Interviewer: We start with a nanobody against dTTP/UTP pyrophosphatase.

The target sequence is: MNREIILASSSPRRVELLKQIGLPFRVFCCEVDETPPPGLNPGQLVELLAERKAAGIAGKVDRGIVLGADTVVVCQGQLLGKPLDAEDAARMLGKLQGGAHEVYTGVALVEAESGRRSVTHEKTVVYFRPLGENEIRRYAATGEPLDKAGAYAVQGLAAVFIHRLEGCYTNVVGLPLARLAVMLKEFGYEVL

The starting nanobody is: EVQLVESGGGLVQPGGSLRLSCAASRFKIRVYSMYWVRQAPGKGLEWVSEIFPGDGSTKYPDSVKGRFTISRDNAKNTLYLQMNSLRPEDTAVYYCAAGLLPRYSGPGRPIIAYRGQGTLVTVSS

Predicted structure:
């Protein structure tokens, strides 16, 4: 009997990704301190925050494999958060258009029974084709960017902006499924 | 409310031993890195031991390696520090702490999630 997977995230995208691969899970998340210590590169940052989320839930349940994740977008060395409004989304998209940026997602698995864990990250380079001001404004006006780091959703309307990916597509969505499958094998959990 | 409560401090002669305990309530120590840190009079905090979650591996600075042993009892939710061959320079307030660190490590500053009030250890003739 496979052990229970507990997703320590309320992200609809991560929920849908786990559903996509038929992985049984339940959601259990709570607020954690996401204040990063100074001096972390993006990979270290997302690993730390993913681990915080997973460990926080693992300490509140008796058993299961707790999955934590955290995603950041980096453009020209700068972290891009969620836009404040449509105009801020347009500003961010103006930085992203016609160039490359990086998406990092940290993944943490914590076995609640023991505290045993596996923590890593995935990096994907995303290339936007050149975008005109009108395209950017029309996309920002849809509202799709407002709850997304970097002001876009790769699974949504912004798919028409993305010329190329170097790396894992599901990492850009919010959870690198191929890496997750490898990590789950370390705990004796087979996805397929 | 999460609490860490240290005990076992006191006055001891050089060369002696003490065992510190730290009882945790309202969170499970098995999922955190657990630390003992100390602060000597007029000095900053110094890490003196760390025990990692999961495999229970430990780390010590050279100043205490071979003399101090950190351990945990996950069933009792209690952390311990066995201190042997104590020296006057070990005199300090000792704190129990819980946190998470980036995956690379070395002596440094833990990301403290919780810390106790401390217990005084005095090593003196």
């Amino acid at each position: 009997m496979n052990r229970e997977i507990i997703l320590a995230s309320s992200s609809p995208r991560r929920v849908e990704l786990l559903k996509q691969i038929g992985l049984p899970f339940r959601v259990f998340c709570c607020e954690v301190d996401e204040t990063p210590p100074p001096g972390l590169n993006p990979g270290q940052l997302v690993e730390l925050l993913a681990e915080r989320k997973a460990a926080g839930i693992a300490g509140k349940v008796d058993r299961g494999i707790v999955l934590g994740a955290d995603t950041v977008v980096v453009c020209q060395g700068q972290l891009l958060g969620k836009p404040l409004d449509a105009e801020d989304a347009a500003r961010m998209l103006g930085k992203l258009q016609g160039g490359a940026h990086e998406v990092y997602t940290g993944v943490a698995l914590v076995e609640a029974e023991s505290g045993r864990r596996s923590v890593t990250h995935e990096k994907t380079v995303v290339y936007f084709r050149p975008l005109g001001e009108n395209e950017i404004r029309r996309y920002a006006a849809t509202g799709e960017p407002l709850d997304k780091a970097g002001a876009y959703a790769v699974q949504g309307l912004a798919a028409v902006f993305i010329h190329r990916l170097e790396g894992c597509y599901t990492n850009v969505v919010g959870l690198p499924l191929a890496r997750l499958a490898v990590m789950l094998k370390e705990f004796g959990y087979e996805v397929l | 409310e999460v609490q860490l409560v240290e005990s076992g401090g006191g006055l001891v002669q050089p060369g002696g031993s003490l065992r510190l305990s730290c009882a945790a309530s309202r969170f499970k120590i098995r999922v955190y890195s657990m630390y003992w840190v100390r602060q000597a009079p007029g000095k900053g905090l110094e890490w003196v031991s760390e025990i990692f979650p999961g495999d229970g591996s430990t780390k010590y600075p050279d100043s205490v390696k071979g003399r101090f042993t950190i351990s945990r009892d996950n069933a009792k939710n209690t952390l311990y520090l066995q201190m042997n061959s104590l020296r006057p320079e070990d005199t300090a307030v000792y704190y129990c702490a819980a946190g998470l660190l980036p995956r690379y490590s070395g002596p440094g500053r833990p990301i403290i999630a919780y810390r106790g009030q401390g217990t005084l250890v005095t090593v003196s003739s």

How does it sit?

Designer: With each chain numbered sequentially, not by an antibody scheme, CDR1 lies against the target helix around Ala58 and Gly59 and reaches neighbouring loops. CDR2 meets the strand carrying target Arg117, while CDR3 covers the target from Pro37 to Arg52. All structures and binding effects here come from computation rather than measurement.

Interviewer: What do the binder mutations V31R and I111Y do?

Designer: They give a predicted loss. Binder Val31 nestles against target Ala55, Ala58 and Gly59, and binder Ile111 against target Pro37 and Leu48. Larger side chains may crowd these spots, but the variant cannot be placed reliably.

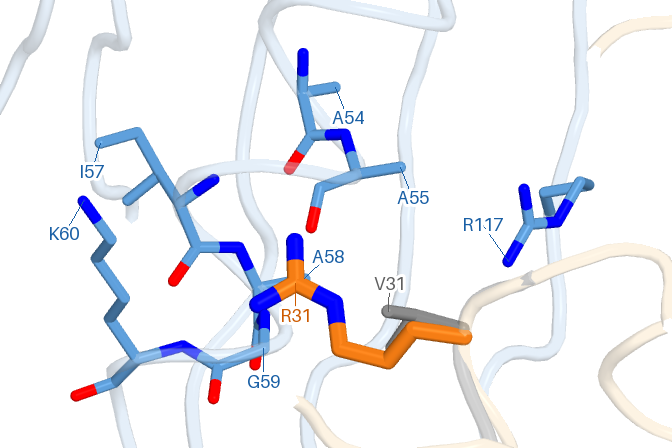
V31R laid onto the earlier pose near target Ala55, Ala58 and Gly59, with the old side chain gray, the new one orange and target residues blue. Each close-up shows one of several predicted models, with close polar atoms joined by dashes; the description keeps to bonds found in a majority of the models.

Interviewer: And P53K with L100R?

Designer: That variant is predicted to bind worse than the start. Binder Pro53 rests on target Arg117, and binder Leu100 on target Glu51 and Arg52. The new arrangement is uncertain, though both mutations could bring positive charge near a target arginine.

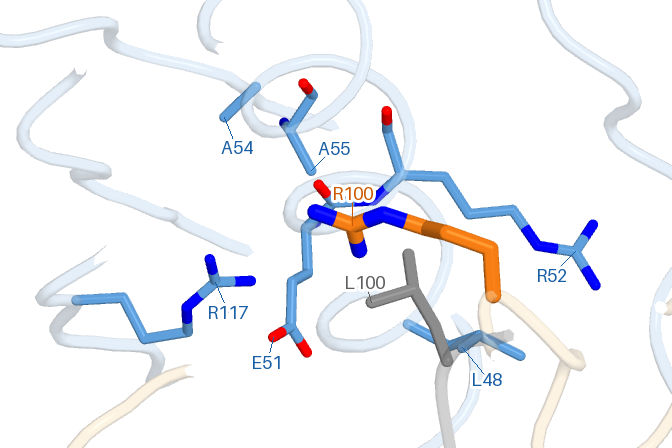
L100R laid onto the earlier pose, near target Leu48, Glu51 and Arg52.

Interviewer: How about G54L and P102G?

Designer: They are expected to hurt, so the start stays. Binder Gly54 only grazes target Ser114 to Arg116, and binder Pro102 leans on target Leu40. No dependable pose emerges; leucine may be too bulky, or glycine may loosen CDR3.

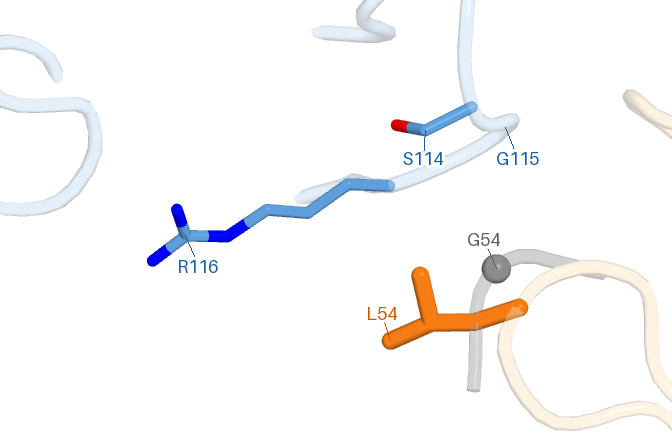
G54L beside target Ser114, Gly115 and Arg116.

Interviewer: What about G54A with S105F?

Designer: This is a predicted gain, and both mutations carry forward. Binder Ala54 forms a backbone-to-backbone hydrogen bond with target Ser114 and touches Arg116. Binder Phe105 covers target Pro37 and Leu40, a nonpolar patch suited to a ring, where serine has no lasting contact. Binder Leu100 also reaches target Leu48. Either mutation could be responsible.

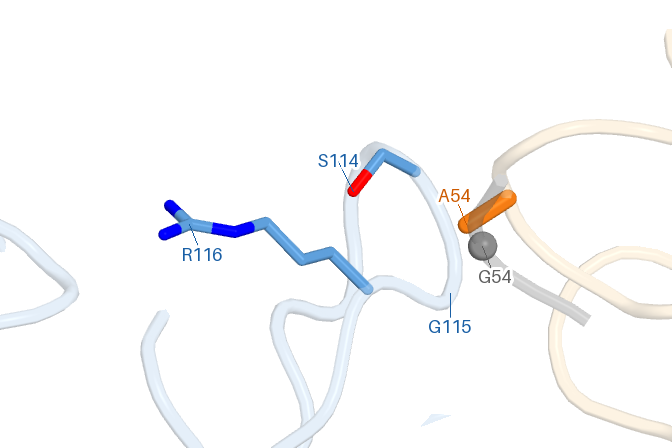
G54A beside target Ser114, Gly115 and Arg116.

Interviewer: How do R30M and P53D compare with the best design so far?

Designer: They bring a large predicted loss. Binder Arg30 donates hydrogen bonds to the target backbone at Val61 and Ala112, which methionine's side chain cannot do. Aspartate replaces the binder proline lying on target Arg117. Without a trustworthy pose, the cause stays open.

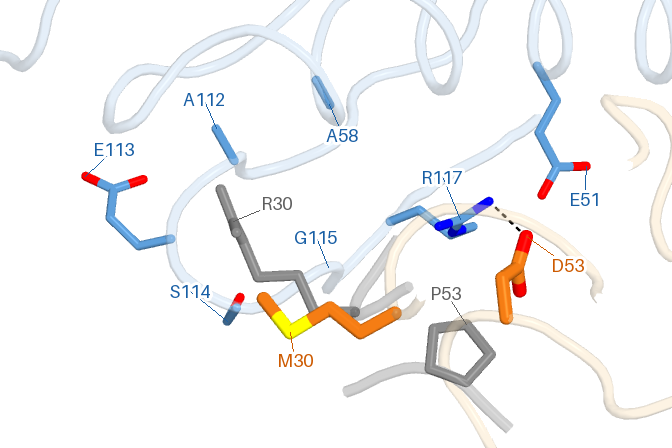
R30M and P53D among target Ala58, Ala112 and Arg117.

Interviewer: And K28Q with A54H?

Designer: The pair is predicted to weaken binding greatly. Binder Lys28 and Ala54 make backbone hydrogen bonds with target Gly59 and Ser114, respectively. The variant's placement is unresolved, but histidine, like leucine, may be too large for that close approach at position 54.

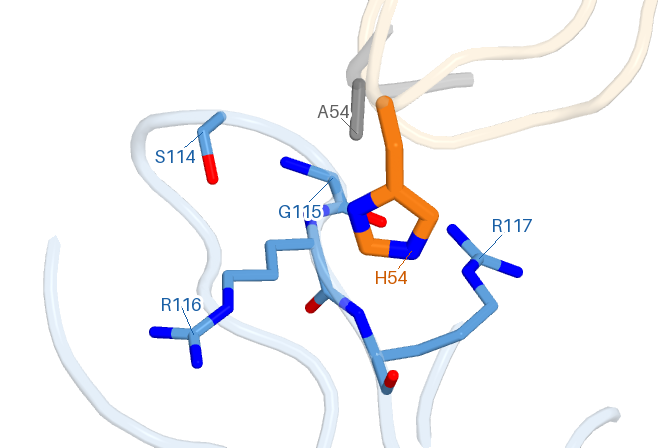
A54H laid onto the earlier pose, near target Ser114 through Arg117.

Interviewer: What happens with F52K and R103K?

Designer: They are predicted to strengthen binding, and both are kept. Binder position 52 has no stable contact either way. Binder Lys103 merely brushes target Glu47 and Val119, giving up arginine's salt bridge to target Glu51. Binder Arg30 gains a hydrogen bond to the backbone of target Asp62, while binder Pro53 and Leu100 leave target Arg117 and Leu48. These contacts do not readily explain the result.

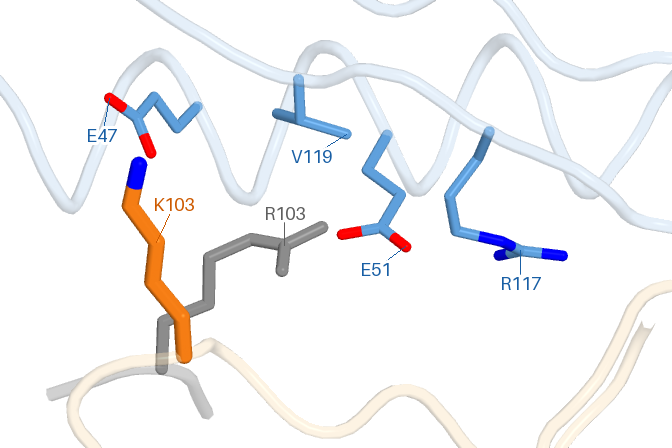
R103K near target Glu47, Glu51 and Val119.

Interviewer: What of Y32F and P53L?

Designer: That variant is predicted to bind far worse. Binder position 32 still touches target Ala55, and binder Leu53 adds target Arg117 to proline's contact with Gly115. However, binder Ala54 loses its hold on target Ser114 and Arg116. Proline may shape the loop so that its neighbour fits.

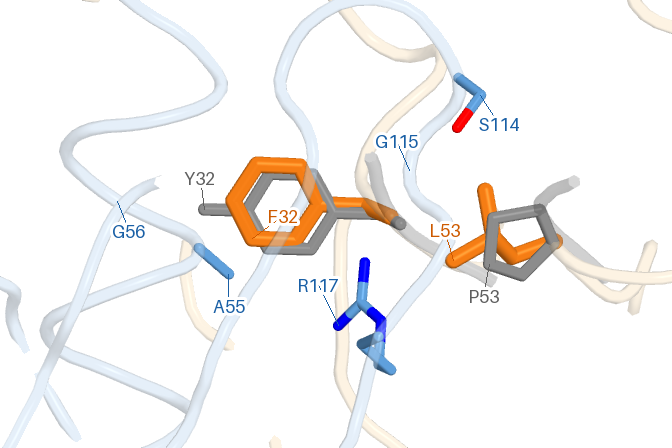
P53L and Y32F with target Ala55, Gly115 and Arg117.

Interviewer: And Y104W with A113E?

Designer: They are expected to help, and both join the best design so far. Binder Trp104 keeps tyrosine's packing against target Leu40 and Gln44 and adds Glu47, though a hydrogen bond to the Gln44 backbone goes. Binder Glu113 forms a salt bridge with target Arg52, where alanine makes no regular contact. The charge pairing is a plausible contributor, but is not isolated.

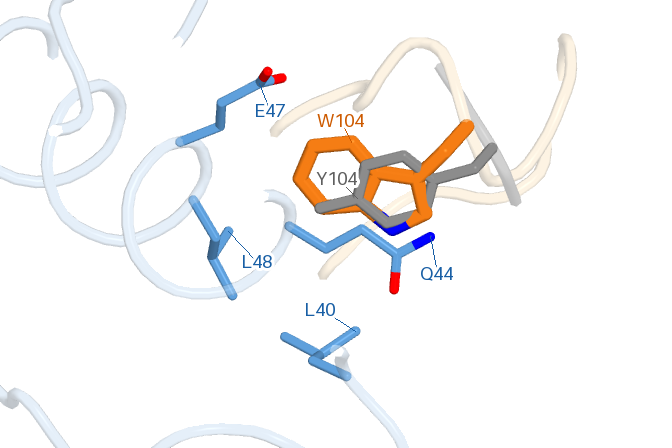
Y104W against target Leu40, Gln44 and Glu47.

Interviewer: What if K103R and W104Y restore the earlier residues there?

Designer: The result is a predicted loss. Binder Lys103 by now hydrogen-bonds to the backbone of target Val119, whereas arginine finds no steady partner. Binder Tyr104 hydrogen-bonds to target Glu47 but leaves Leu40. Either lost contact might matter, even though binder Leu100 regains target Leu48.

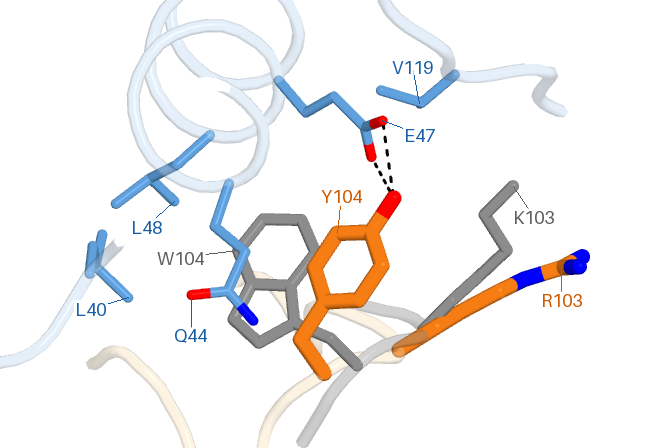
W104Y and K103R near target Leu40, Glu47 and Val119.

Interviewer: How do P53H and W104V fare?

Designer: They are expected to hurt badly. Binder His53 hydrogen-bonds to target Arg117, but binder Ala54 again loses target Ser114 and Arg116, and binder Val31 loses target Gly115. That fits a structural role for proline. Binder Val104, much smaller than tryptophan, retains only target Gln44.

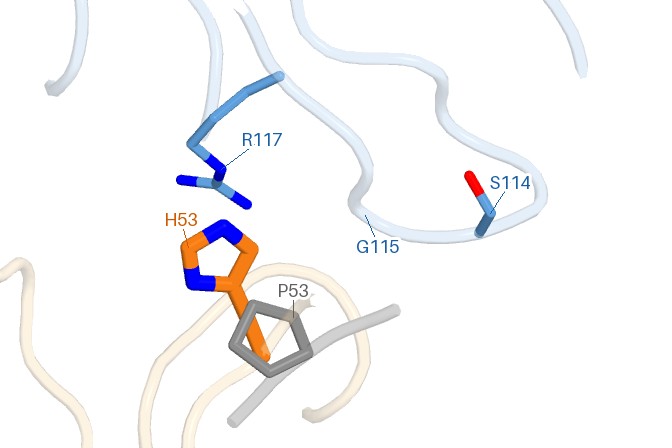
P53H beside target Ser114, Gly115 and Arg117.

Interviewer: And L101G with W104Y?

Designer: This variant is predicted to bind better and becomes the best design so far. Binder Tyr104 trades target Leu40 for Leu48, and hydrogen-bonds to target Glu51 and the backbone of Glu47 and Leu48. Binder position 101 has no persistent contact before or after. Since W104Y also appears in a predicted loss, context seems to matter: glycine may let the loop seat tyrosine differently.

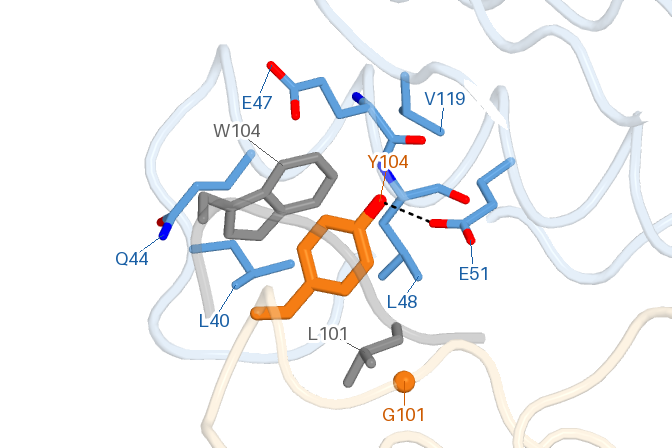
W104Y and L101G, with the old binder laid onto the new pose, near target Glu47, Leu48 and Glu51.

Interviewer: What do K28Q and Y32W do?

Designer: They are predicted to weaken binding. Binder Gln28 keeps the backbone bond to target Gly59 but lacks lysine's salt bridge with target Asp62. Binder Trp32 spreads from target Ala55 onto Gly56, and binder Val31 gains target Ala112. The lost charge pair may outweigh the extra packing.

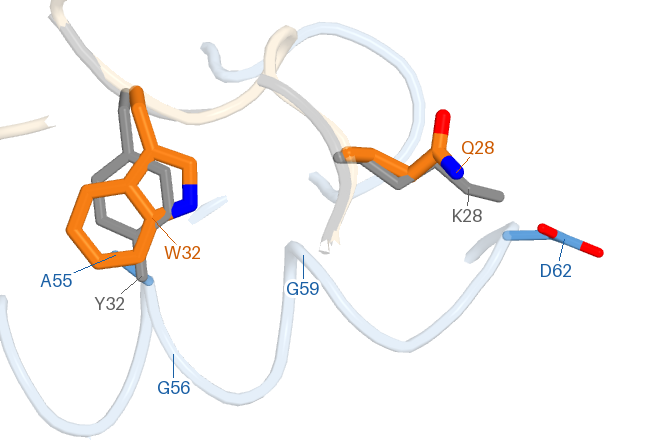
Y32W and K28Q near target Ala55, Gly56, Gly59 and Asp62.

Interviewer: How about R30W with V31N?

Designer: The predicted loss is large. Binder Trp30 keeps hydrogen bonds to the target backbone at Ala112 and Glu113 and touches Ser114, but drops those at Val61 and Asp62. Binder Asn31 swaps valine's packing for hydrogen bonds to target Ala58 and Gly115. Binder Lys28 also trades its bond to target Gly59 for one to Val61, suggesting that CDR1 shifts.

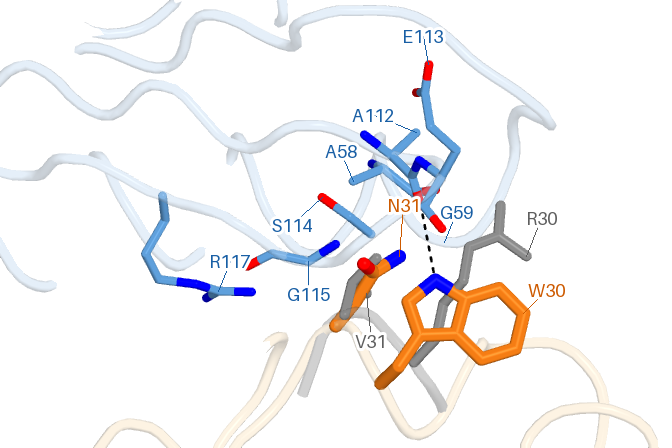
V31N and R30W among target Ala58, Ala112, Glu113 and Gly115.

Interviewer: And R30G with L100I?

Designer: That variant is predicted to bind much worse. Glycine removes the binder arginine that ties two target loops together, and isoleucine changes the shape presented to target Glu51 and Arg52. No reliable structure shows which matters more.

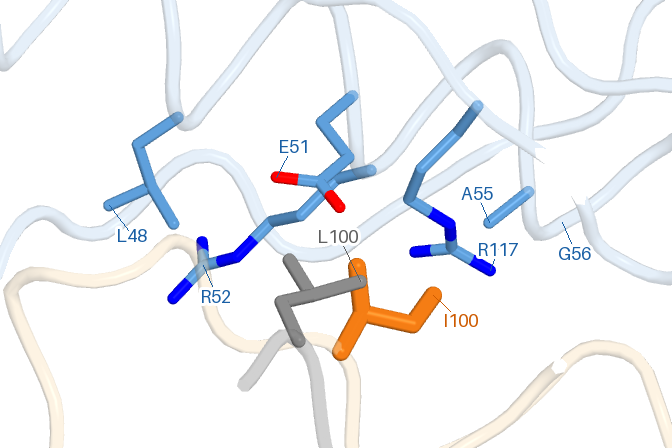
L100I near target Leu48, Glu51 and Arg52.

Interviewer: What about K28I and E113A?

Designer: They are predicted to weaken binding sharply. Binder Lys28 pairs with target Asp62, and binder Glu113 with target Arg52. Neither replacement can form a salt bridge, a likely explanation, although the new pose is uncertain.

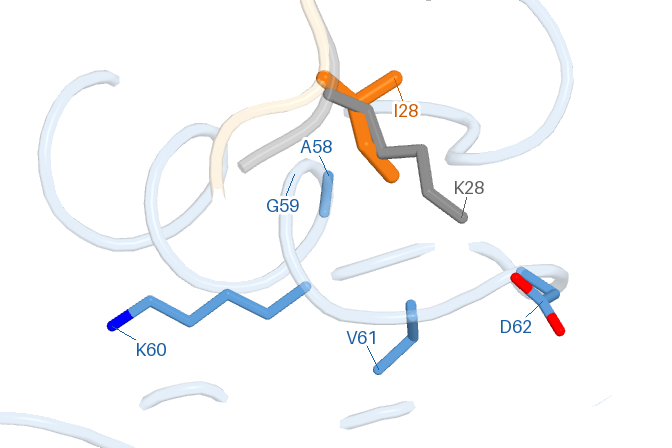
K28I laid onto the earlier pose, near target Gly59 and Asp62.

Interviewer: Which design is best overall?

Designer: The one carrying F52K, G54A, L101G, R103K, S105F and A113E, with position 104 back at tyrosine. It is predicted to bind far better than the start, and its interface is modelled with confidence.

Its sequence is: EVQLVESGGGLVQPGGSLRLSCAASRFKIRVYSMYWVRQAPGKGLEWVSEIKPADGSTKYPDSVKGRFTISRDNAKNTLYLQMNSLRPEDTAVYYCAAGLGPKYFGPGRPIIEYRGQGTLVTVSS

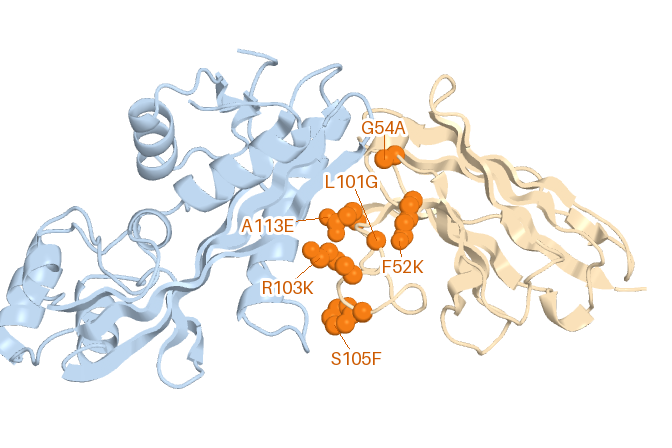
The whole final complex, with the target pale blue, the binder pale orange and side chains that differ from the start as orange spheres.

Interviewer: So what does this target want from a binder?

Designer: Mutations come in pairs here, so individual preferences are inferences. In the binder's CDR1, the predictions favor Arg30 to hydrogen-bond with the target's loop backbones, a compact nonpolar Val31 against the helix, and a positive Lys28 facing target Asp62. In CDR2, they favor Pro53 followed by a small Ala54, close enough for a backbone bond to target Ser114.

In CDR3, they favor Leu100 against target Glu51 and Arg52, lysine at 103 near target Glu47, and an aromatic residue at 104, with tyrosine preferred in the company of Gly101. Binder Phe105 and Ile111 supply nonpolar cover for target Leu40 and Leu48, while binder Glu113 offers a negative charge to target Arg52.

The predictions disfavor variants that replace binder Arg30 or Pro53, put bulk at 31 or 54, or remove the charges at 28 and 113. A new contact tends not to pay when it comes at the cost of the existing hydrogen bonds to the target backbone.